The surface this nanobody covers lies on a tautomerase enzyme from Candidatus Prometheoarchaeum syntrophicum. It takes in a helical stretch, a neighbouring strand and some loop residues, with a mix of charged and nonpolar side chains. All structures here are computer models, and every binding outcome is a prediction drawn from them, not a measurement.

Target sequence: MTIIETGIIFKEKSLCKVYFKSSKEILGEDERSFLTKTIGVLAKSDFGDKIHKFSMGANKILIKLKDLIVIDEDTKEKSHSPLIIYCIAGKKTDQNQVNKCMDETITQFLAQFSIIDFASKEPNKFSAFNEQLKKNFHEIASRPEDRFKSILF

Starting nanobody: QVQLQESGGGLEQPGGSLRLSCATSGVISGLIAKGWYRQAPGKQRELVATFIKYEGAHYADFVEGRFTISRDNAKNTVYLQMNGLRPEDTAVYYCHALRLDRRTGDIDHYWGQGTQVTVSS

Predicted structure:
Amino acid sequence: MTIIETGIIFKEKSLCKVYFKSSKEILGEDERSFLTKTIGVLAKSDFGDKIHKFSMGANKILIKLKDLIVIDEDTKEKSHSPLIIYCIAGKKTDQNQVNKCMDETITQFLAQFSIIDFASKEPNKFSAFNEQLKKNFHEIASRPEDRFKSILF
Amino acid sequence: QVQLQESGGGLEQPGGSLRLSCATSGVISGLIAKGWYRQAPGKQRELVATFIKYEGAHYADFVEGRFTISRDNAKNTVYLQMNGLRPEDTAVYYCHALRLDRRTGDIDHYWGQGTQVTVSS
């Protein structure tokens, strides 16, 4: 399974992002902006815990939303602002494995950070989590043929 | 099941103008983007302009203010007004839609058949 990039977004702001293949940006600036805006539309949709999928060039993009509910203490008004995890992958993607990694990653992220943290202007607020993000997806990125060969020894 | 029908292409002089139209029919629910791509001979298909739900119009840098995307929601039609045409604008122009399927969560691309725009020197 080829994992190219994964990241965490809140309100169109990239909180974390890691590259797996040669540390190279695959998307052009216009494609990046289009993906971000498309994710924004998904964030306003009322989906459960489904993975959303679409193709972009030779890649598959998988997106999962975690709905965060904030109650304004003054007005008692509820608002919904999902935390978004995405994965850019090759066409030979095991979606179930990616979904499990996404769920684990979001759980770990929300154990460390809250909505107040997402608005922080502090540089490198989330940089330590980039290592966790890379670690979580590294297992499935290197899994297919090499893991089977290891079992045979 | 999203159907896209382009019209308005043709031959024009440098500095001239064309207006492309794209009518959408079939399934129109769940559209999250609708607009225009182009493909010149030997080149990759590239974004020109698109409406993105909740965000409005988005243009590629090469448009440089020469093209304007607009819509008539009552007719489910998007338009591309192309002014200041240049020979490098010569391409097949494709209407494009991006649809979110509410049942599966999948996002699908839909393309029209294309309309030729030729700007002769």

Residues are numbered sequentially along each chain, not by an antibody scheme. Every swap is in the nanobody and is made on the baseline, the best design so far. The first baseline is the starting sequence, which has no reliably modelled position on the target.

## Design 1: Glu55Met

Glu55Met, in CDR2, is predicted to be deleterious. It trades a negative charge for a flexible, nonpolar side chain. Neither version docks convincingly, so no particular contact can be blamed, and Glu55 stays.

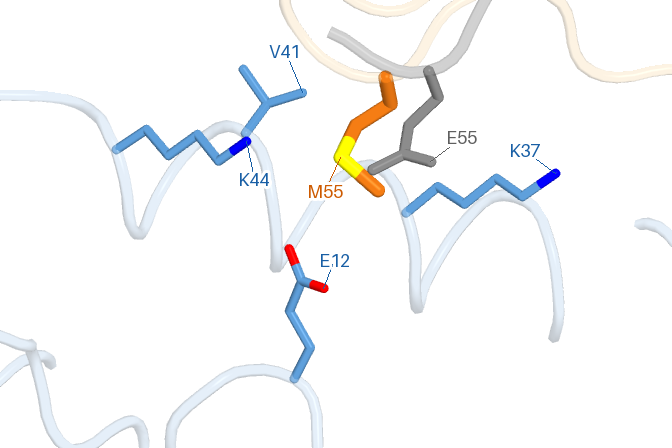
Glu55Met beside target Glu12, Lys37, Val41 and Lys44, with the old side chain gray, the new one orange and target residues blue. The close-ups each come from a single predicted structure, whose polar contacts are dashed; a bond that most other predictions lack is treated as absent in the text.

## Design 2: Asp101Tyr

Predicted affinity falls with Asp101Tyr. A small acid in CDR3 becomes a large aromatic, which offers more surface for packing, but the model finds no dependable placement with either. The swap is dropped.

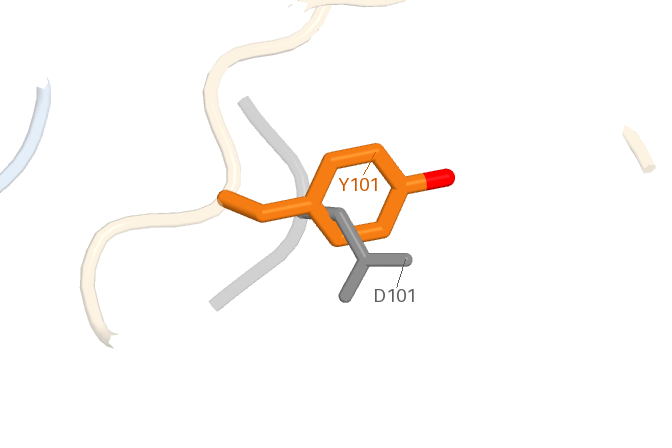
Asp101Tyr, with the old binder laid onto the new pose and no target residue near enough to draw.

## Design 3: Thr104Ile

Thr104Ile scores below the baseline. This CDR3 position keeps its branched shape but loses its hydroxyl. The binding mode is uncertain before and after, leaving the drop unexplained, and threonine remains.

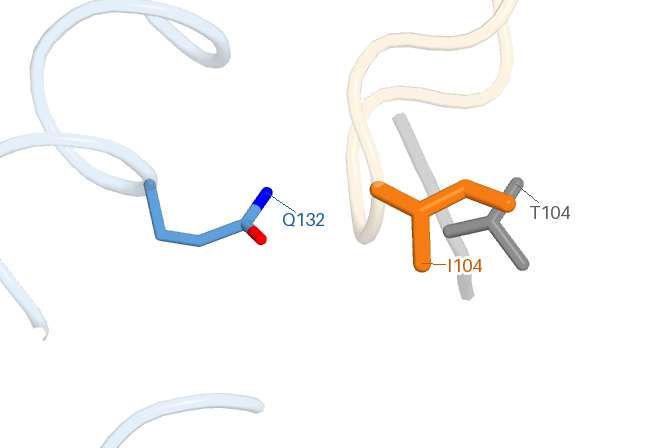
Thr104Ile near target Gln132, with the old binder laid onto the new pose.

## Design 4: Arg102Ser

With Arg102Ser, predicted binding is weaker. Serine removes both reach and positive charge from CDR3. Neither complex is trustworthy enough to show which matters, and arginine is kept.

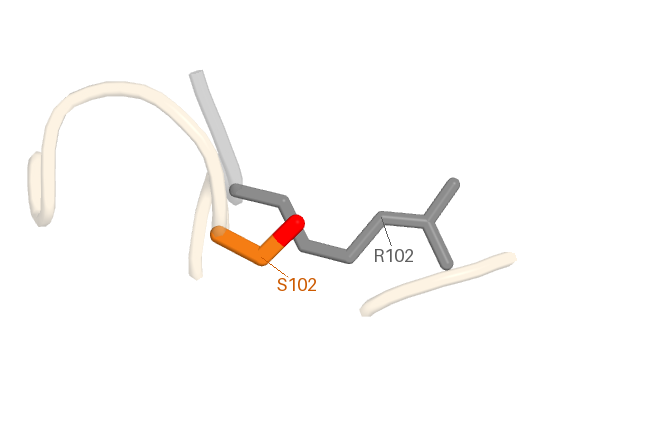
Arg102Ser, with the old binder overlaid on the new pose and no target residue within drawing range.

## Design 5: Ile107Arg

Ile107Arg lowers predicted affinity. It puts a charge, which is costly to bury without a partner, where CDR3 has a hydrocarbon side chain. The nanobody still has no settled position, so that cost cannot be confirmed. Ile107 stays.

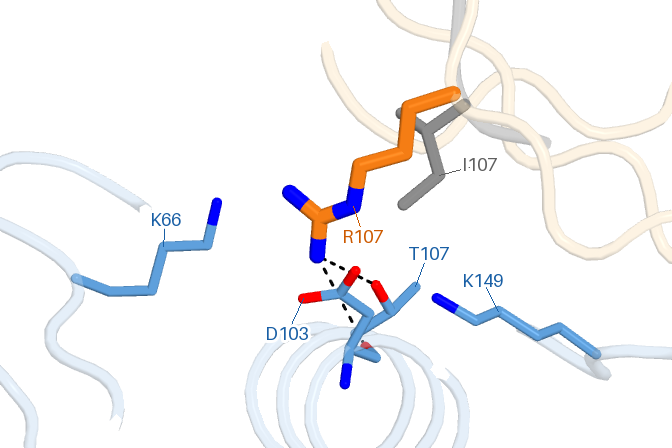
Ile107Arg near target Lys66, Asp103, Thr107 and Lys149, with the old binder laid onto the new pose.

## Design 6: Gly105Leu

Gly105Leu is predicted to be deleterious and is discarded. Glycine allows backbone turns that other residues resist, so leucine may restrict the CDR3 loop. With docking unresolved in both models, this is only an inference.

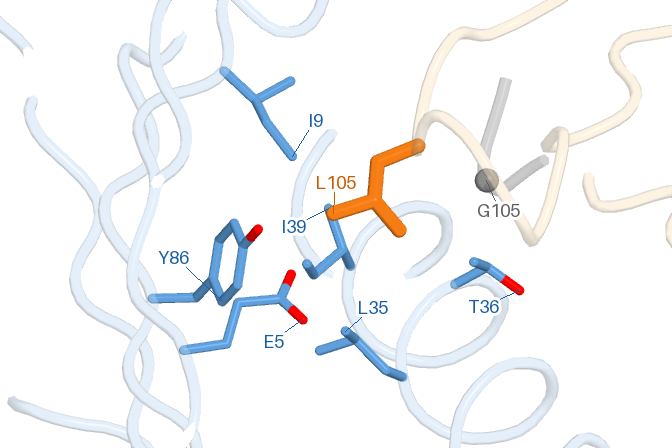
Gly105Leu among target Glu5, Ile9, Leu35, Thr36, Ile39 and Tyr86, with the old binder overlaid on the new pose.

## Design 7: Ile32Met

The CDR1 swap Ile32Met scores below the baseline. Both residues are nonpolar, though methionine is unbranched and more flexible. There are no reliable contacts to compare, and isoleucine is retained.

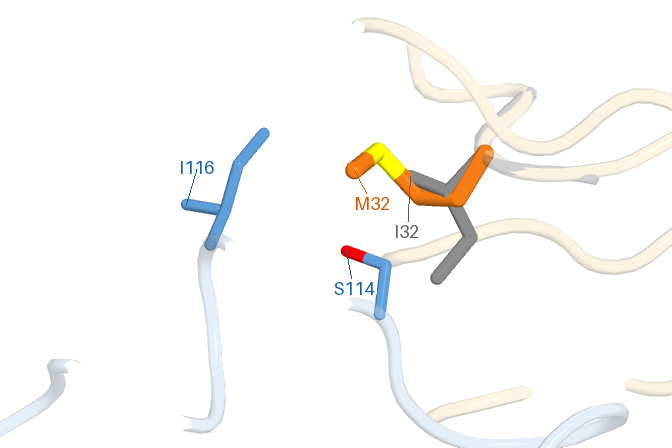
Ile32Met near target Ser114 and Ile116, with the old binder laid onto the new pose.

## Design 8: Arg102Met

Predicted affinity falls with Arg102Met, so the baseline stands. Methionine keeps much of arginine's length in CDR3 but, like serine, has no charge. The two results together suggest that the charge is useful, although the placement remains uncertain.

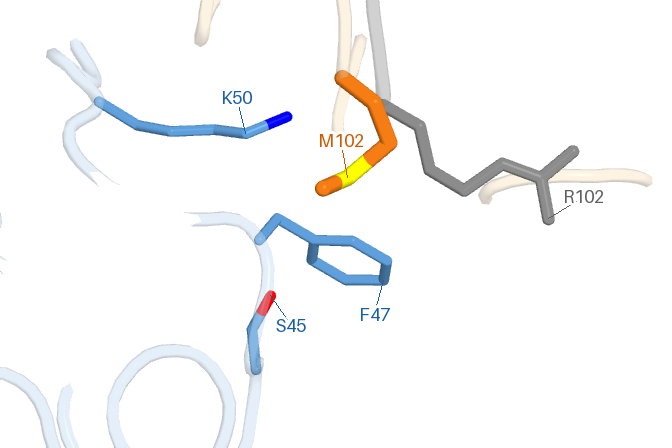
Arg102Met with target Ser45, Phe47 and Lys50.

## Design 9: Asp106Ala

Asp106Ala gives weaker predicted binding. It trims a CDR3 acid back to a methyl group. Neither model establishes a partner for this position, and aspartate stays.

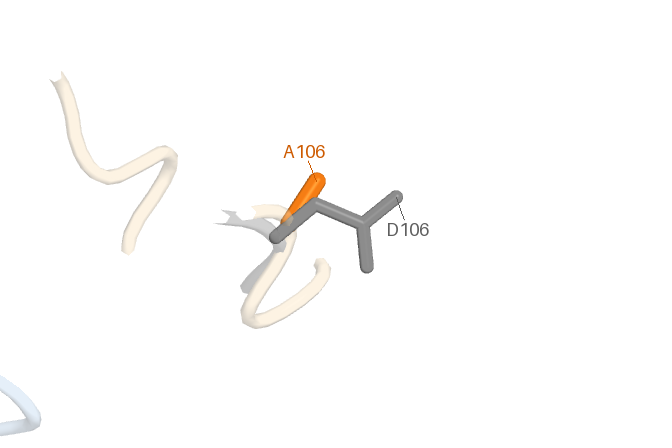
Asp106Ala, with the old binder laid onto the new pose and no target residue close enough to show.

## Design 10: Asp106Tyr

Asp106Tyr is predicted to be deleterious and is set aside. The same position now gains bulk and keeps a group that can hydrogen-bond, but again loses its charge. No convincing complex emerges.

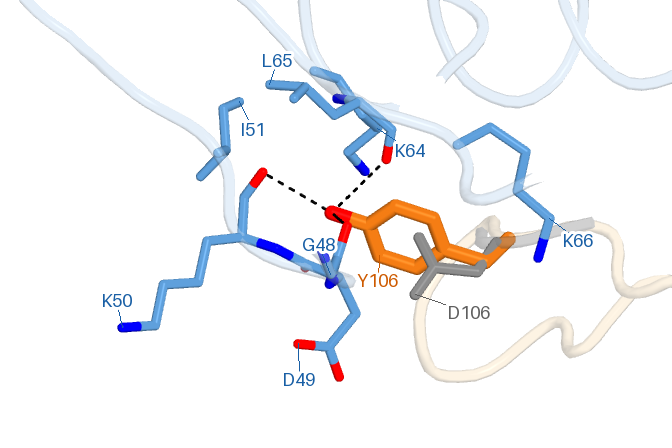
Asp106Tyr near target residues Gly48 to Ile51 and Lys64 to Lys66, with the old binder overlaid on the new pose.

## Design 11: Asp106Val

Asp106Val scores below the baseline, and its docking is still unresolved. Small, aromatic and branched replacements have now all fared worse here. Their shared loss of negative charge is a plausible reason, and Asp106 remains.

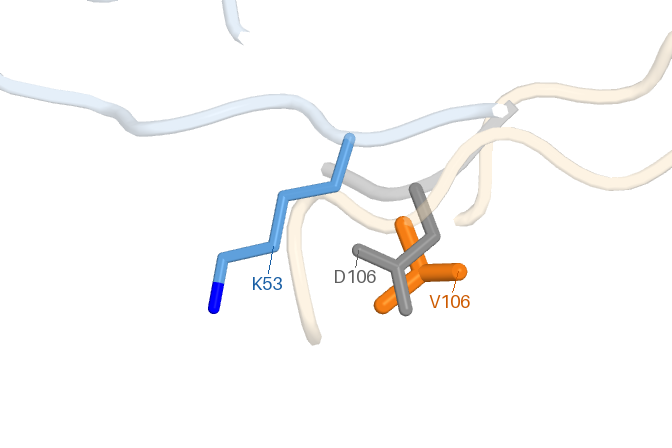
Asp106Val beside target Lys53.

## Design 12: Ile107Tyr

With Ile107Tyr, predicted affinity falls. Tyrosine, like arginine, is larger and more polar than isoleucine, so this CDR3 position may prefer a compact hydrocarbon. No dependable contacts test that idea, and the baseline is unchanged.

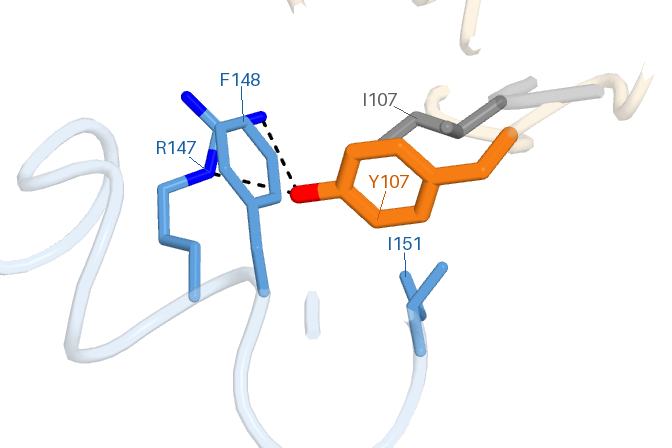
Ile107Tyr near target Arg147, Phe148 and Ile151, with the old binder laid onto the new pose.

## Design 13: Tyr54Asp

Tyr54Asp, in CDR2, is predicted to be beneficial and becomes the baseline. With tyrosine the nanobody has no settled position, whereas now it docks credibly, with Asp54 just grazing target Lys44. A small acid may suit the neighbourhood of a lysine better than a bulky ring, but so light a contact does not fully explain the gain.

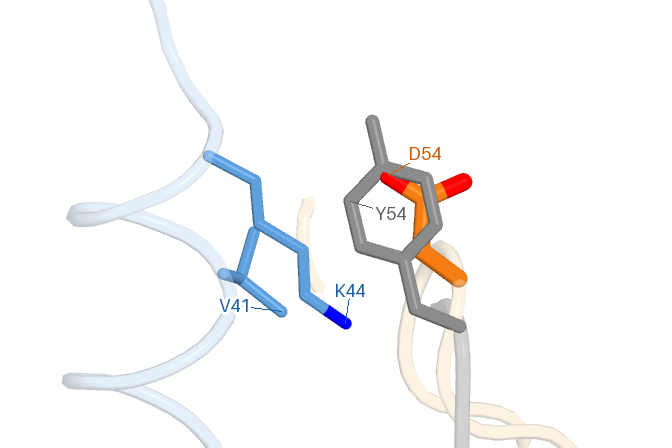
Tyr54Asp with target Val41 and Lys44.

## Design 14: Leu98Phe

Leu98Phe scores far below the new baseline. In CDR3, Leu98 rests against Phe34 on the target helix, and with phenylalanine the model no longer places the nanobody reliably. The ring may be hard to accommodate in this particular interface, though the contacts do not show why. Leucine is kept.

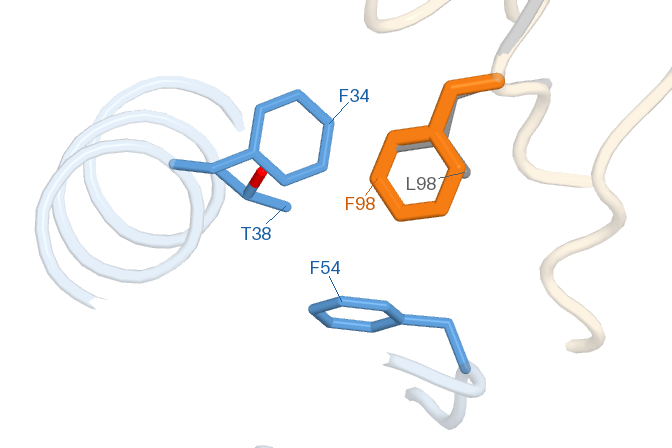
Leu98Phe with target Phe34, Thr38 and Phe54, the variant laid onto the earlier design's pose.

## Design 15: Leu100Asn

Predicted binding is weaker with Leu100Asn. The nanobody's Leu100, in CDR3, lies against target Leu42 and Phe47, and with asparagine the docking becomes uncertain. An amide is similar in size to leucine's side chain but prefers water or hydrogen-bond partners, so it probably suits this oily patch poorly. Leu100 stays.

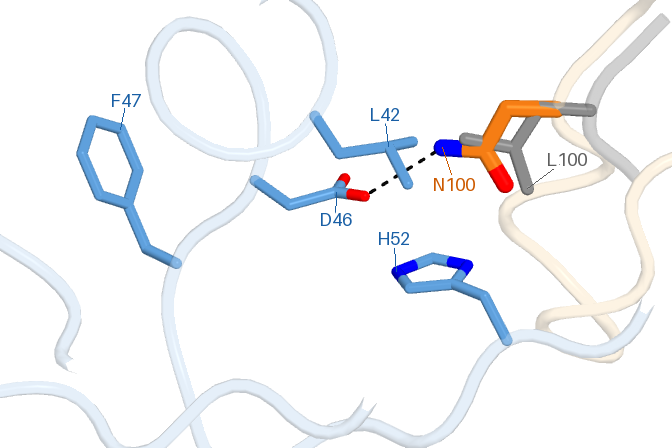
Leu100Asn with target Leu42, Asp46, Phe47 and His52.

## Design 16: Ile52Phe

Predicted affinity rises sharply with Ile52Phe, which joins Asp54 in the baseline. In CDR2, Ile52 touches target Phe34 and Lys37. Phenylalanine keeps both contacts and also reaches Thr38. Its broad ring is a good match for another aromatic and for the hydrocarbon stem of a lysine.

Other contacts change too. The backbone of the nanobody's Asp54 now hydrogen-bonds to target Lys44, while its Glu55 makes a backbone hydrogen bond to target Lys37 and lies against Gly40. The nanobody's Ala33 loses contact with target Phe34. The large gain may therefore come from CDR2 as a whole seating better on the helix.

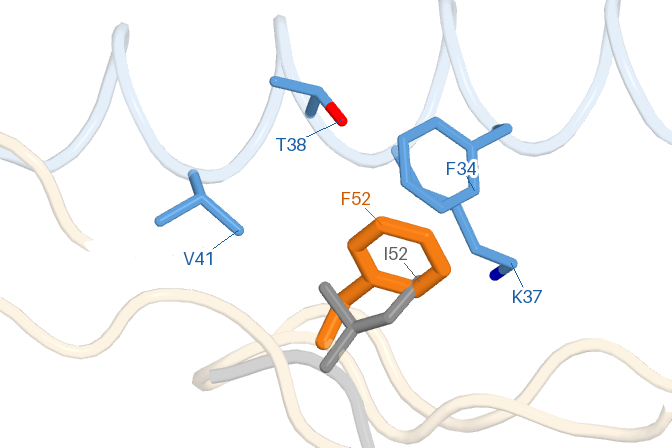
Ile52Phe with target Phe34, Lys37, Thr38 and Val41.

## Design 17: Leu98Phe

Made on the baseline carrying Phe52, Leu98Phe is predicted to be beneficial and is kept. Where leucine touches only target Phe34, the ring also reaches Thr38 and Phe54, spanning helix and strand. Elsewhere, the nanobody's Leu100 gains contact with target His52, and its His109 stops packing against target Ser55.

This same swap scores far below its baseline in design 14, and the only difference in background is Ile52Phe. Positions 52 and 98 both touch target Phe34, so Phe52 may settle the nanobody in a way that lets the second ring fit. A swap's value can depend on its neighbours.

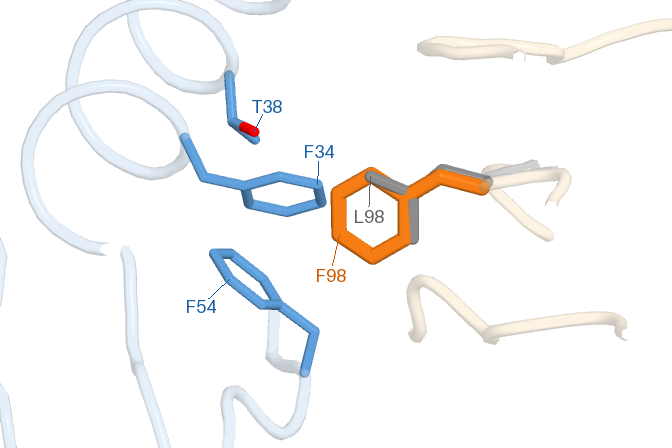
Leu98Phe with target Phe34, Thr38 and Phe54.

## The resulting nanobody

The best design overall is Ile52Phe/Tyr54Asp/Leu98Phe. It scores far above the start, and its interface is modelled with confidence.

Final sequence: QVQLQESGGGLEQPGGSLRLSCATSGVISGLIAKGWYRQAPGKQRELVATFFKDEGAHYADFVEGRFTISRDNAKNTVYLQMNGLRPEDTAVYYCHAFRLDRRTGDIDHYWGQGTQVTVSS

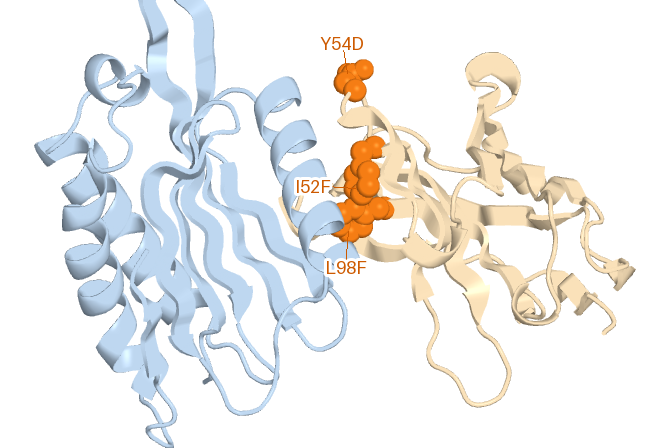
The whole final complex, target pale blue and binder pale orange, with side chains that differ from the start as orange spheres.

## What this target wants

The predictions favor nonpolar packing around target Phe34. The binder's Phe52 covers it along with Lys37, and Phe98 links it to Thr38 and Phe54, with the binder's His96 and His109 also against it. Leucine and isoleucine suit the surrounding positions: Ile32 meets target Val41, Leu100 meets His52, and Ile107 meets Leu42, His52 and Phe54.

Around that core, the models favor complementary charges. The binder's Glu55, Arg102 and Asp106 form salt bridges with target Lys44, Asp46 and Lys53 respectively, which may explain in hindsight why every uncharged replacement there scores lower. Position 54 does better with aspartate than with tyrosine. The binder's Gly105 and Ile107 make backbone hydrogen bonds with the target strand at Lys53, and its His58 hydrogen-bonds to target Asp30 and Ser33.

The predictions argue against removing those charges, putting bulk at Gly105, using larger polar residues at 107 or asparagine at 100, and introducing Phe98 without Phe52. The evidence for positions 32, 55, 102 and 105 to 107 is the least secure, because those swaps are compared only on a baseline with no reliable placement.